# A nanobody against the WGR domain of soybean PARP3

The starting design is a 125-residue nanobody with no settled position on its target, the WGR domain of the ADP-ribosyltransferase PARP3 from Glycine max. All structures and outcomes here are computed predictions, and none has been checked by experiment.

Target sequence: GGKIFERDGILYNCAFSVCDQGRGLNDYCVMQLIVVPENRLHLYFKKGRVGDDPNAEERLEEWDNVDGALKEFVRLFEEITGNEFEPWEREKKFQKKPLKF

Starting nanobody: EVQLVESGGGLVQPGGSLRLSCAASGFTFSDHAMSWVRQAPGKGLEWVATISDDGSPKYYVDSVKGRFTISRDNAKKSLYLQMNSLRAEDTAVYYCARTGLENGGGRTVHTLDHRGQGTLVTVSS

A model of the two together, with the target as the first chain:
Amino acid sequence: GGKIFERDGILYNCAFSVCDQGRGLNDYCVMQLIVVPENRLHLYFKKGRVGDDPNAEERLEEWDNVDGALKEFVRLFEEITGNEFEPWEREKKFQKKPLKF
Amino acid sequence: EVQLVESGGGLVQPGGSLRLSCAASGFTFSDHAMSWVRQAPGKGLEWVATISDDGSPKYYVDSVKGRFTISRDNAKKSLYLQMNSLRAEDTAVYYCARTGLENGGGRTVHTLDHRGQGTLVTVSS
């Protein structure tokens, strides 16, 4: 168990910086879909500040179905970054919206 | 100033046993559910076991059921993981974590609001 989920050439493992308007640029997010037995996925989420890992917010979500985990991963990515996930991951240079990166 | 310090890791042969310990400080230990999570080299983080604040119920990932036992001693502010019948796939850094738990909507959410620096367990022949 524990490998990163992949579908249609898309690897569900991303890390990105988060800009807080009026503050510095040292916040980050990590998001992963992790394959576990019985056709299930775990969604890992971490949000923290560079150099302050012990205080990072971490979440591990055990999903009982793949489609639910995929929808939540995409929803979270779009909420945090303002970008559609699949185009961003396929091109890796997709335009970032002003209030997120 | 929440601190969680893991110990008890080491090198062990397949079929062997180890007992991991976690010393907690900086919070009211008896008010929190606690978990062990692990990360194998080059892999994502995996939840292993959770124990409620009063010691029951306990929950385990399927791959360790019957082999691992989570326990706690609230008077000593300590969390433990007894690992028996160890296998090569149990090789990982093991982390003690303070957790929240929610069920619903087709998911179980473990919120890890703090975890320690980990202790390495290597199972190798």
């Amino acid at each position: 168990g524990g490998k990163i989920f992949e579908r249609d050439g898309i690897l569900y493992n991303c890390a990105f910086s988060v800009c807080d308007q009026g503050r510095g640029l040292n916040d980050y997010c990590v998001m992963q879909l992790i394959v576990v037995p019985e056709n299930r996925l775990h969604l890992y989420f971490k949000k923290g500040r560079v150099g302050d890992d012990p205080n990072a917010e971490e979440r591990l979500e055990e999903w009982d179905n793949v489609d639910g985990a995929l929808k939540e991963f995409v929803r979270l990515f779009e909420e945090i970054t303002g970008n559609e996930f699949e185009p961003w991951e396929r091109e890796k240079k997709f335009q970032k919206k002003p209030l997120k990166f | 100033e929440v601190q969680l310090v893991e110990s008890g890791g080491g090198l062990v042969q397949p079929g062997g046993s180890l007992r991991l310990s976690c010393a907690a400080s900086g919070f009211t230990f008896s008010d929190h559910a606690m978990s062990w999570v692990r990360q194998a080299p080059g892999k994502g983080l995996e939840w292993v076991a959770t124990i409620s604040d009063d010691g029951s119920p306990k929950y385990y990932v399927d791959s360790v059921k019957g082999r691992f036992t989570i326990s706690r001693d609230n008077a000593k502010k300590s969390l433990y993981l007894q690992m028996n019948s160890l296998r090569a796939e149990d090789t990982a850094v093991y982390y003690c974590a303070r957790t929240g738990l929610e069920n619903g909507g087709g998911r179980t959410v473990h919120t890890l609001d703090h975890r320690g620096q980990g202790t390495l367990v290597t199972v190798s022949s």

Residues are numbered sequentially along each chain, without an antibody numbering scheme. Every replacement is in the binder, and each variant is compared with the working design, the best one so far.

## CDR3 and the neighbouring CDR1

The first variant makes three replacements in CDR3, the binder's long third binding loop: R107N, H110L and L112R. None of the original residues has a dependable target partner. The variant is predicted to bind worse. Its placement is also uncertain, so contacts cannot explain the loss.

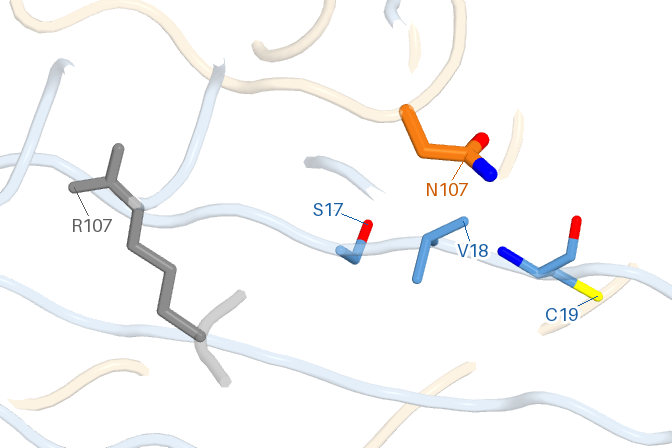
R107N near target Ser17, Val18 and Cys19, with the old binder laid onto the new pose, the old side chain gray, the new one orange and target residues blue. Here and below, any dashes link polar atoms that lie close in one sampled model; only those that persist from model to model count as bonds in the text.

L112N alone exchanges a hydrophobic side chain, with no known contact, for an amide of similar size. Predicted binding is worse, and the nanobody remains unplaced. Position 112 may prefer a nonpolar residue.

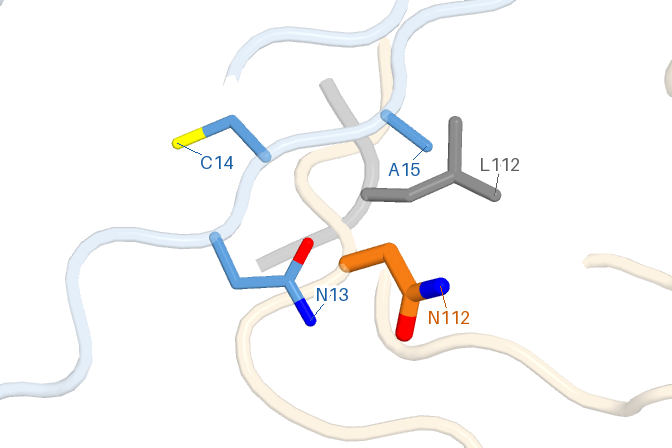
L112N with target Asn13, Cys14 and Ala15, the old binder overlaid on the new pose.

R107Y, H110D and H114Y put two tyrosines and an acid where the loop has no established partners. This combination is predicted to bind worse. It makes CDR3 more negative, but without a credible pose neither charge nor bulk can be blamed.

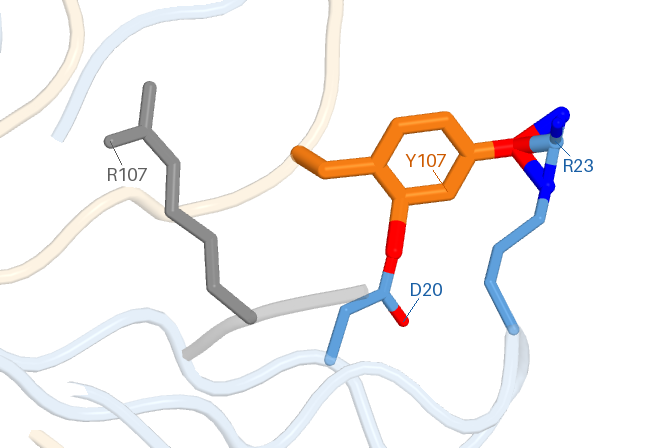
R107Y with target Asp20 and Arg23, the old binder overlaid on the new pose.

Next, H32Y in CDR1 accompanies G100P and H110L in CDR3, all at positions whose contacts are unknown. The prediction is for worse binding, again with no stable placement. Proline restricts a backbone that glycine leaves flexible, though its effect here cannot be separated from the others.

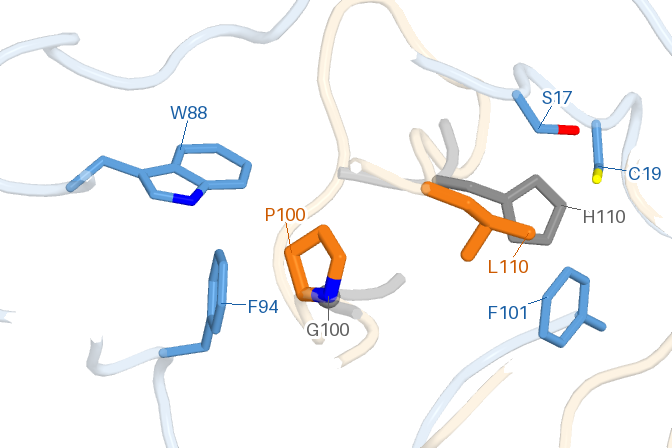
H110L and G100P with target Ser17, Cys19, Trp88, Phe94 and Phe101, the old binder overlaid on the new pose.

G106S and H110V add a small hydroxyl group and a branched hydrophobic side chain. Neither old residue has a reliable contact. The pair is predicted to bind worse, and the unresolved complex offers no reason why.

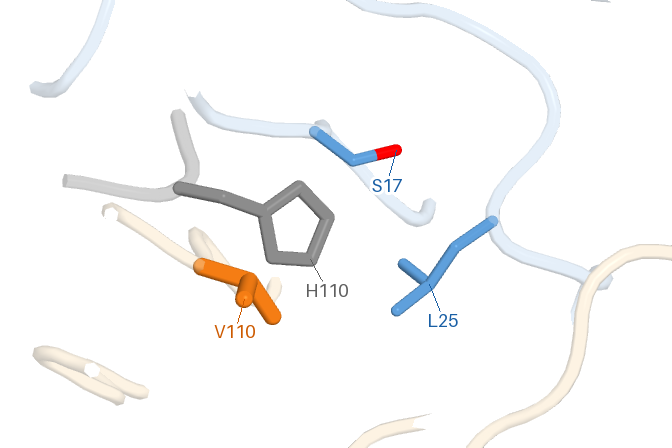
H110V with target Ser17 and Leu25, the old binder overlaid on the new pose.

R107H, T108F and T111L replace an arginine and two threonines, none with a defined partner. Binding is expected to be worse. Making the loop more hydrophobic in this way does not settle it on the target.

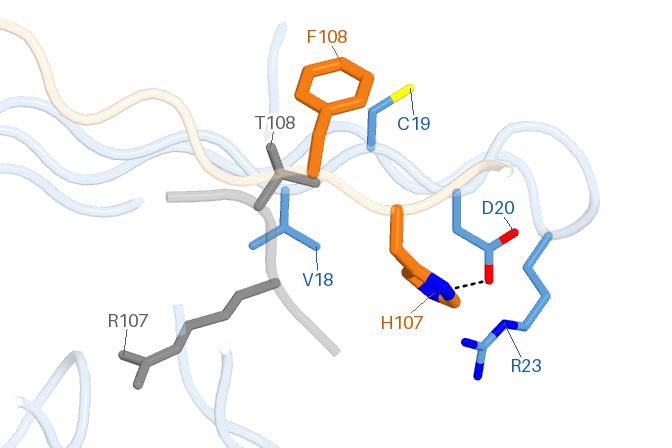
R107H and T108F with target Val18, Cys19, Asp20 and Arg23, the old binder overlaid on the new pose.

## Single positions in the middle of CDR3

T108K swaps a short, branched residue with no assignable contact for a long, positive one. It is predicted to bind worse, and the pose stays doubtful. Extra positive charge at this position is evidently not enough to help.

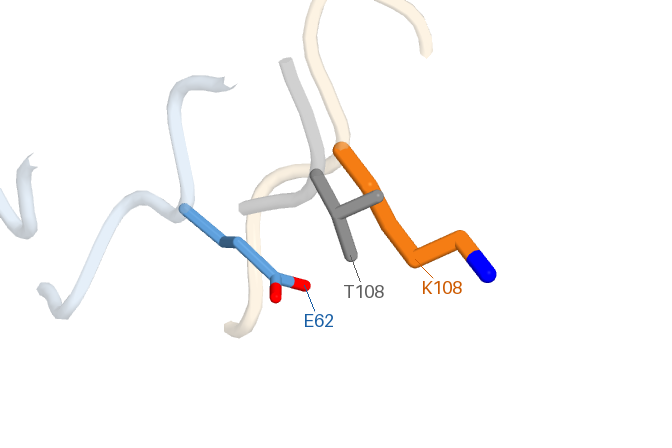
T108K beside target Glu62.

H110F keeps a ring at position 110 but removes its polar nitrogens. What the histidine touches is undetermined. The result is worse predicted binding, with no trustworthy contacts to account for it.

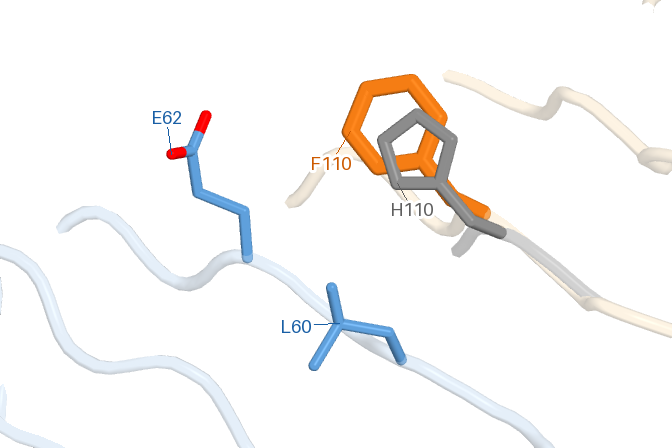
H110F beside target Leu60 and Glu62.

T111I keeps the branched shape of a threonine with no clear partner, while removing its hydroxyl. The variant is predicted to bind about as well as the working design. It gains no definite pose and is not carried forward.

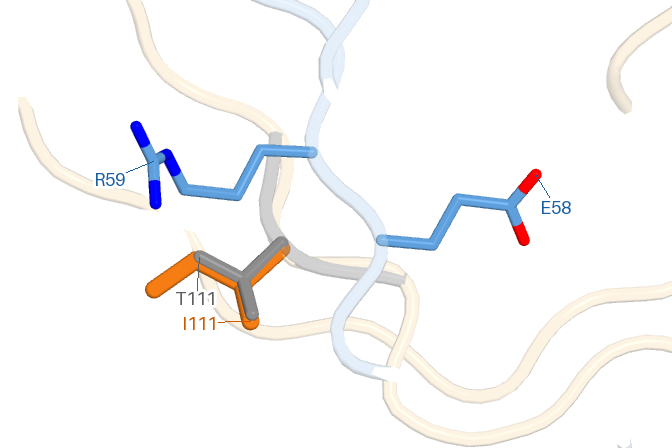
T111I beside target Glu58 and Arg59.

T108H puts an imidazole ring in place of binder Thr108, whose surroundings are still undefined. Predicted binding worsens, and the placement remains unreliable. Histidine and lysine both lack threonine's branch at the beta carbon, a feature that favors an extended backbone, so shape may matter here.

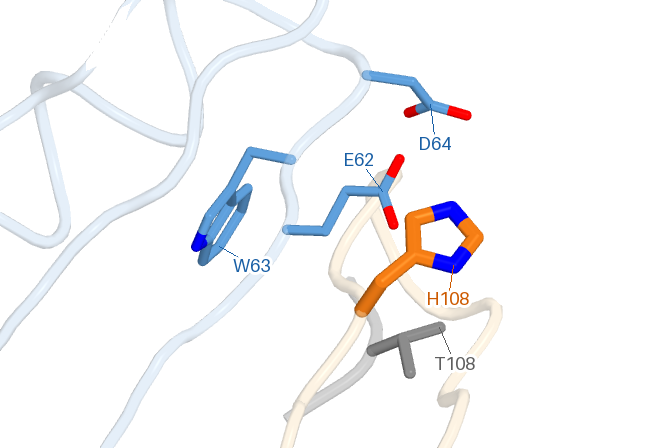
T108H beside target Glu62, Trp63 and Asp64.

## The base of CDR3

D113R reverses a charge near the end of the loop, where Asp113 has no dependable contact. This variant is predicted to bind far better and becomes the working design.

The nanobody now has a credible pose, and the backbone of its Arg113 hydrogen-bonds to the backbone of target Glu58. CDR3 runs along the target strand from Glu58 to Trp63 and into the loop beyond it. Binder residues 110, 108 and 106 pair through their backbones with target Leu60, Glu62 and Asp64, respectively, much like an added strand in a beta sheet.

This stretch of the target is rich in acids, so removing a carboxylate and adding a positive charge plausibly eases the loop's approach. Arg113 itself forms no salt bridge, which suggests a broader electrostatic effect.

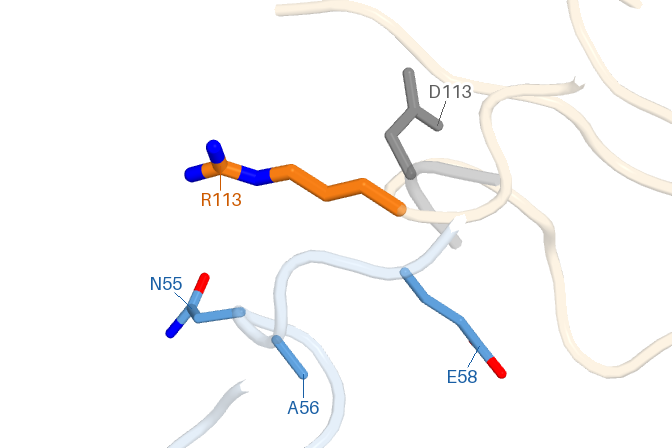
D113R beside target Asn55, Ala56 and Glu58.

## The tip of CDR3, near target Trp63 and Asp64

R107N is now tried alone. In the working design, binder Arg107 forms salt bridges with target Glu61 and Glu72 and rests against target Glu61 and Trp63. The variant is predicted to bind far worse, and the defined pose disappears. Asparagine is neutral and probably too short to link the target's strand to Glu72 on its helix. Arginine, which offers both reach and charge, stays.

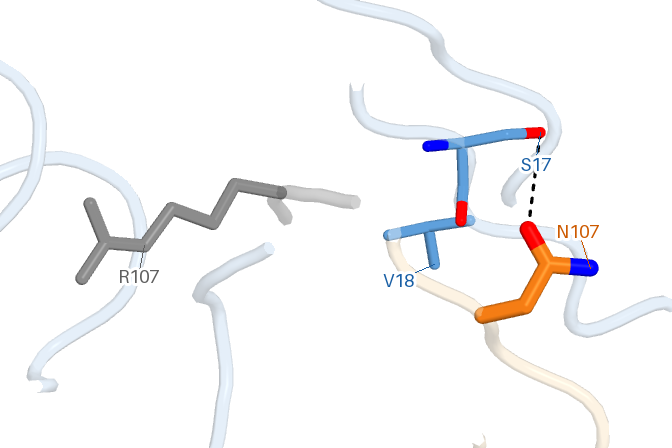
R107N with target Ser17 and Val18, the old binder overlaid on the new pose.

G106H adds a side chain where glycine makes only a backbone hydrogen bond with target Asp64. Predicted binding is essentially unchanged, so the working design keeps glycine.

His106 preserves the backbone bond, adds a further hydrogen bond to target Asp64 and lies against it, while binder Leu45 meets target Glu58. However, binder Trp47 loses its hydrogen bond to target Glu62, binder Leu112 leaves target Arg59, and binder Arg107 comes near the like charges of target Arg59 and Arg75. The gains and losses appear to cancel, a reason to look beyond the replaced residue.

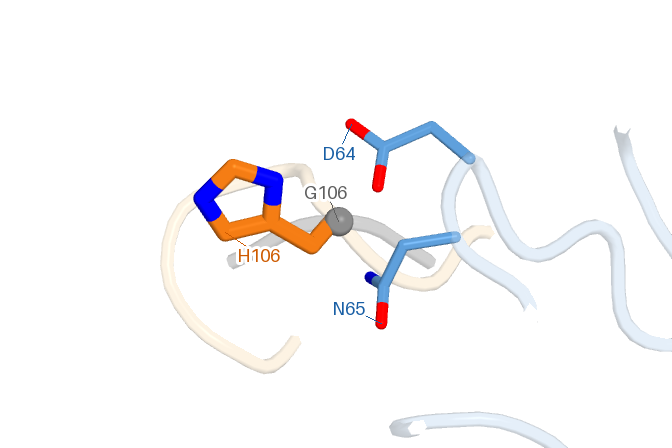
G106H beside target Asp64 and Asn65.

K58T in CDR2 is combined with G106S and T108I. Binder Lys58 has no persistent target contact, while Gly106 and Thr108 make backbone bonds with target Asp64 and Glu62. The variant is predicted to bind slightly better, and all three replacements enter the working design.

Both backbone bonds persist, and binder Thr58 finds no steady partner. The only addition is that binder Arg107 nears the like charge of target Arg59, so the contacts do not explain the gain. Isoleucine does retain the beta branching that lysine, histidine and phenylalanine lack at 108, but those were tried before D113R, and no replacement here is isolated.

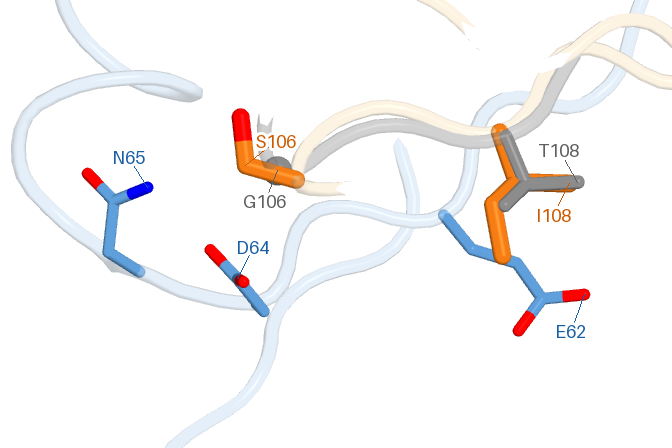
G106S and T108I beside target Glu62, Asp64 and Asn65.

## Along the target strand

S106N and R113D alter both ends of the paired segment. Binder Ser106 holds the backbone bond to target Asp64, and Arg113 now only brushes target Pro54, Asn55, Ala56 and Glu58. Together the replacements are predicted to make binding worse, and neither is kept.

Asn106 retains the backbone bond, and Asp113 grazes target Ala56, Glu57 and Glu58. Binder His114 gains hydrogen bonds to target Pro54 and Asn55, but binder His110 loses its hydrogen bond to target Glu62, and binder Leu112 no longer lies against target Glu58 and Arg59. An acid beside two glutamates may shift this end of the loop, in keeping with the D113R result, although S106N could contribute. The pose survives, so in this background it does not strictly require Arg113.

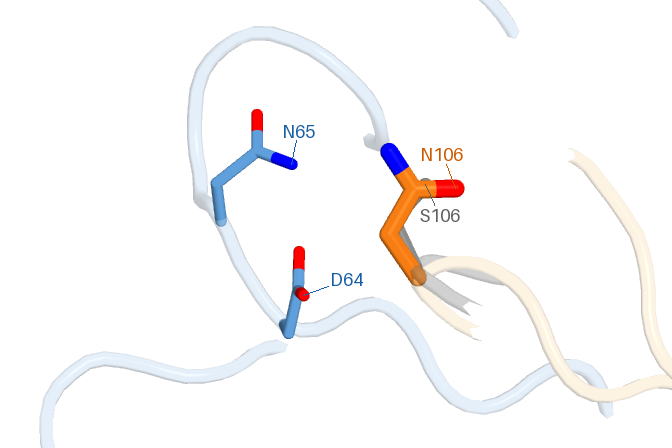
S106N beside target Asp64 and Asn65.

P57S in CDR2 comes with H110I. Binder Pro57 has no lasting target contact. His110 pairs with the backbone of target Leu60, lies against Leu60 and Glu62, and hydrogen-bonds to that glutamate. This variant is predicted to bind better, and both replacements are carried forward.

Ile110 keeps the backbone bond and the packing with target Leu60 but gives up target Glu62, which binder Ile108 now leans on. Binder Arg107 gains packing with target Glu72 and moves away from target Arg59, and binder Asp62 meets target Glu38. Packing is lost between binder Leu45 and target Tyr44, and between binder Val109 and target Arg59.

A strand-favoring, nonpolar residue plausibly suits a position facing leucine. Still, Ser57 may contribute despite having no steady contact. Variants with leucine, valine or phenylalanine at 110 all fare worse in the starting background, so any benefit of hydrophobicity probably depends on the exact side chain or on an already paired loop.

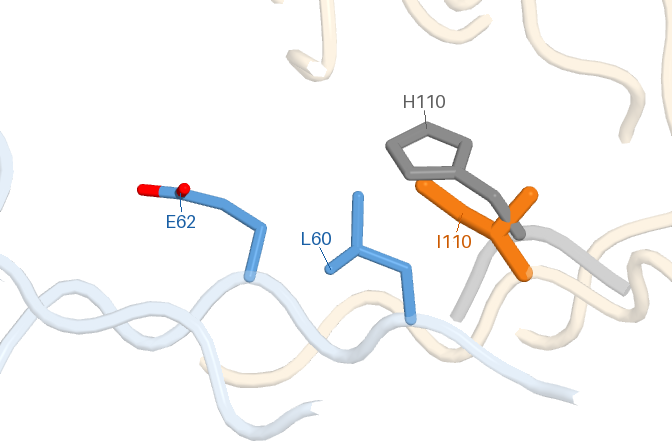
H110I beside target Leu60 and Glu62.

## The whole interface

The best design overall carries P57S, K58T, G106S, T108I, H110I and D113R. It is predicted to bind far better than the start, with moderate confidence in the modelled interface.

Final nanobody: EVQLVESGGGLVQPGGSLRLSCAASGFTFSDHAMSWVRQAPGKGLEWVATISDDGSSTYYVDSVKGRFTISRDNAKKSLYLQMNSLRAEDTAVYYCARTGLENGGSRIVITLRHRGQGTLVTVSS

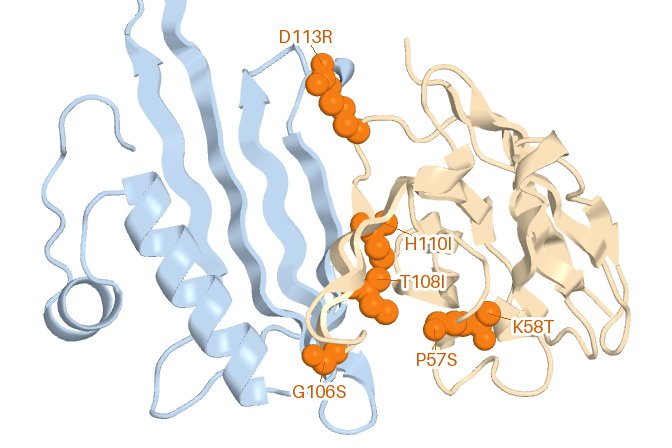
The final complex, with the target pale blue, the binder pale orange and side chains that differ from the start shown as orange spheres.

The predictions favor an extended CDR3 that pairs with the target's acidic strand. Binder positions 106, 108, 110 and 112 make backbone hydrogen bonds with target Asp64, Glu62, Leu60 and Glu58, respectively. Nonpolar side chains line this segment: binder Ile108 lies against target Glu62, Val109 against target Glu61, Ile110 against target Leu60, and Leu112 against target Glu58 and Arg59. Even charged target residues offer carbon chains for such packing. Position 106 is more permissive, keeping its backbone bond as glycine, serine, histidine or asparagine.

The clearest preferences involve charge. Position 107 favors a long, positive side chain that reaches target Glu61 and Glu72 while resting on Trp63, and position 113 favors arginine over aspartate. The binder's framework adds Trp47 against target Glu62 and a salt bridge from Arg115 to target Glu58, though neither position is varied.

The predictions argue against shortening and neutralizing Arg107 or placing an acid at 113. More tentatively, because the evidence comes from uncertain poses, they disfavor a polar residue at 112, phenylalanine at 110 and the loss of beta branching at 108.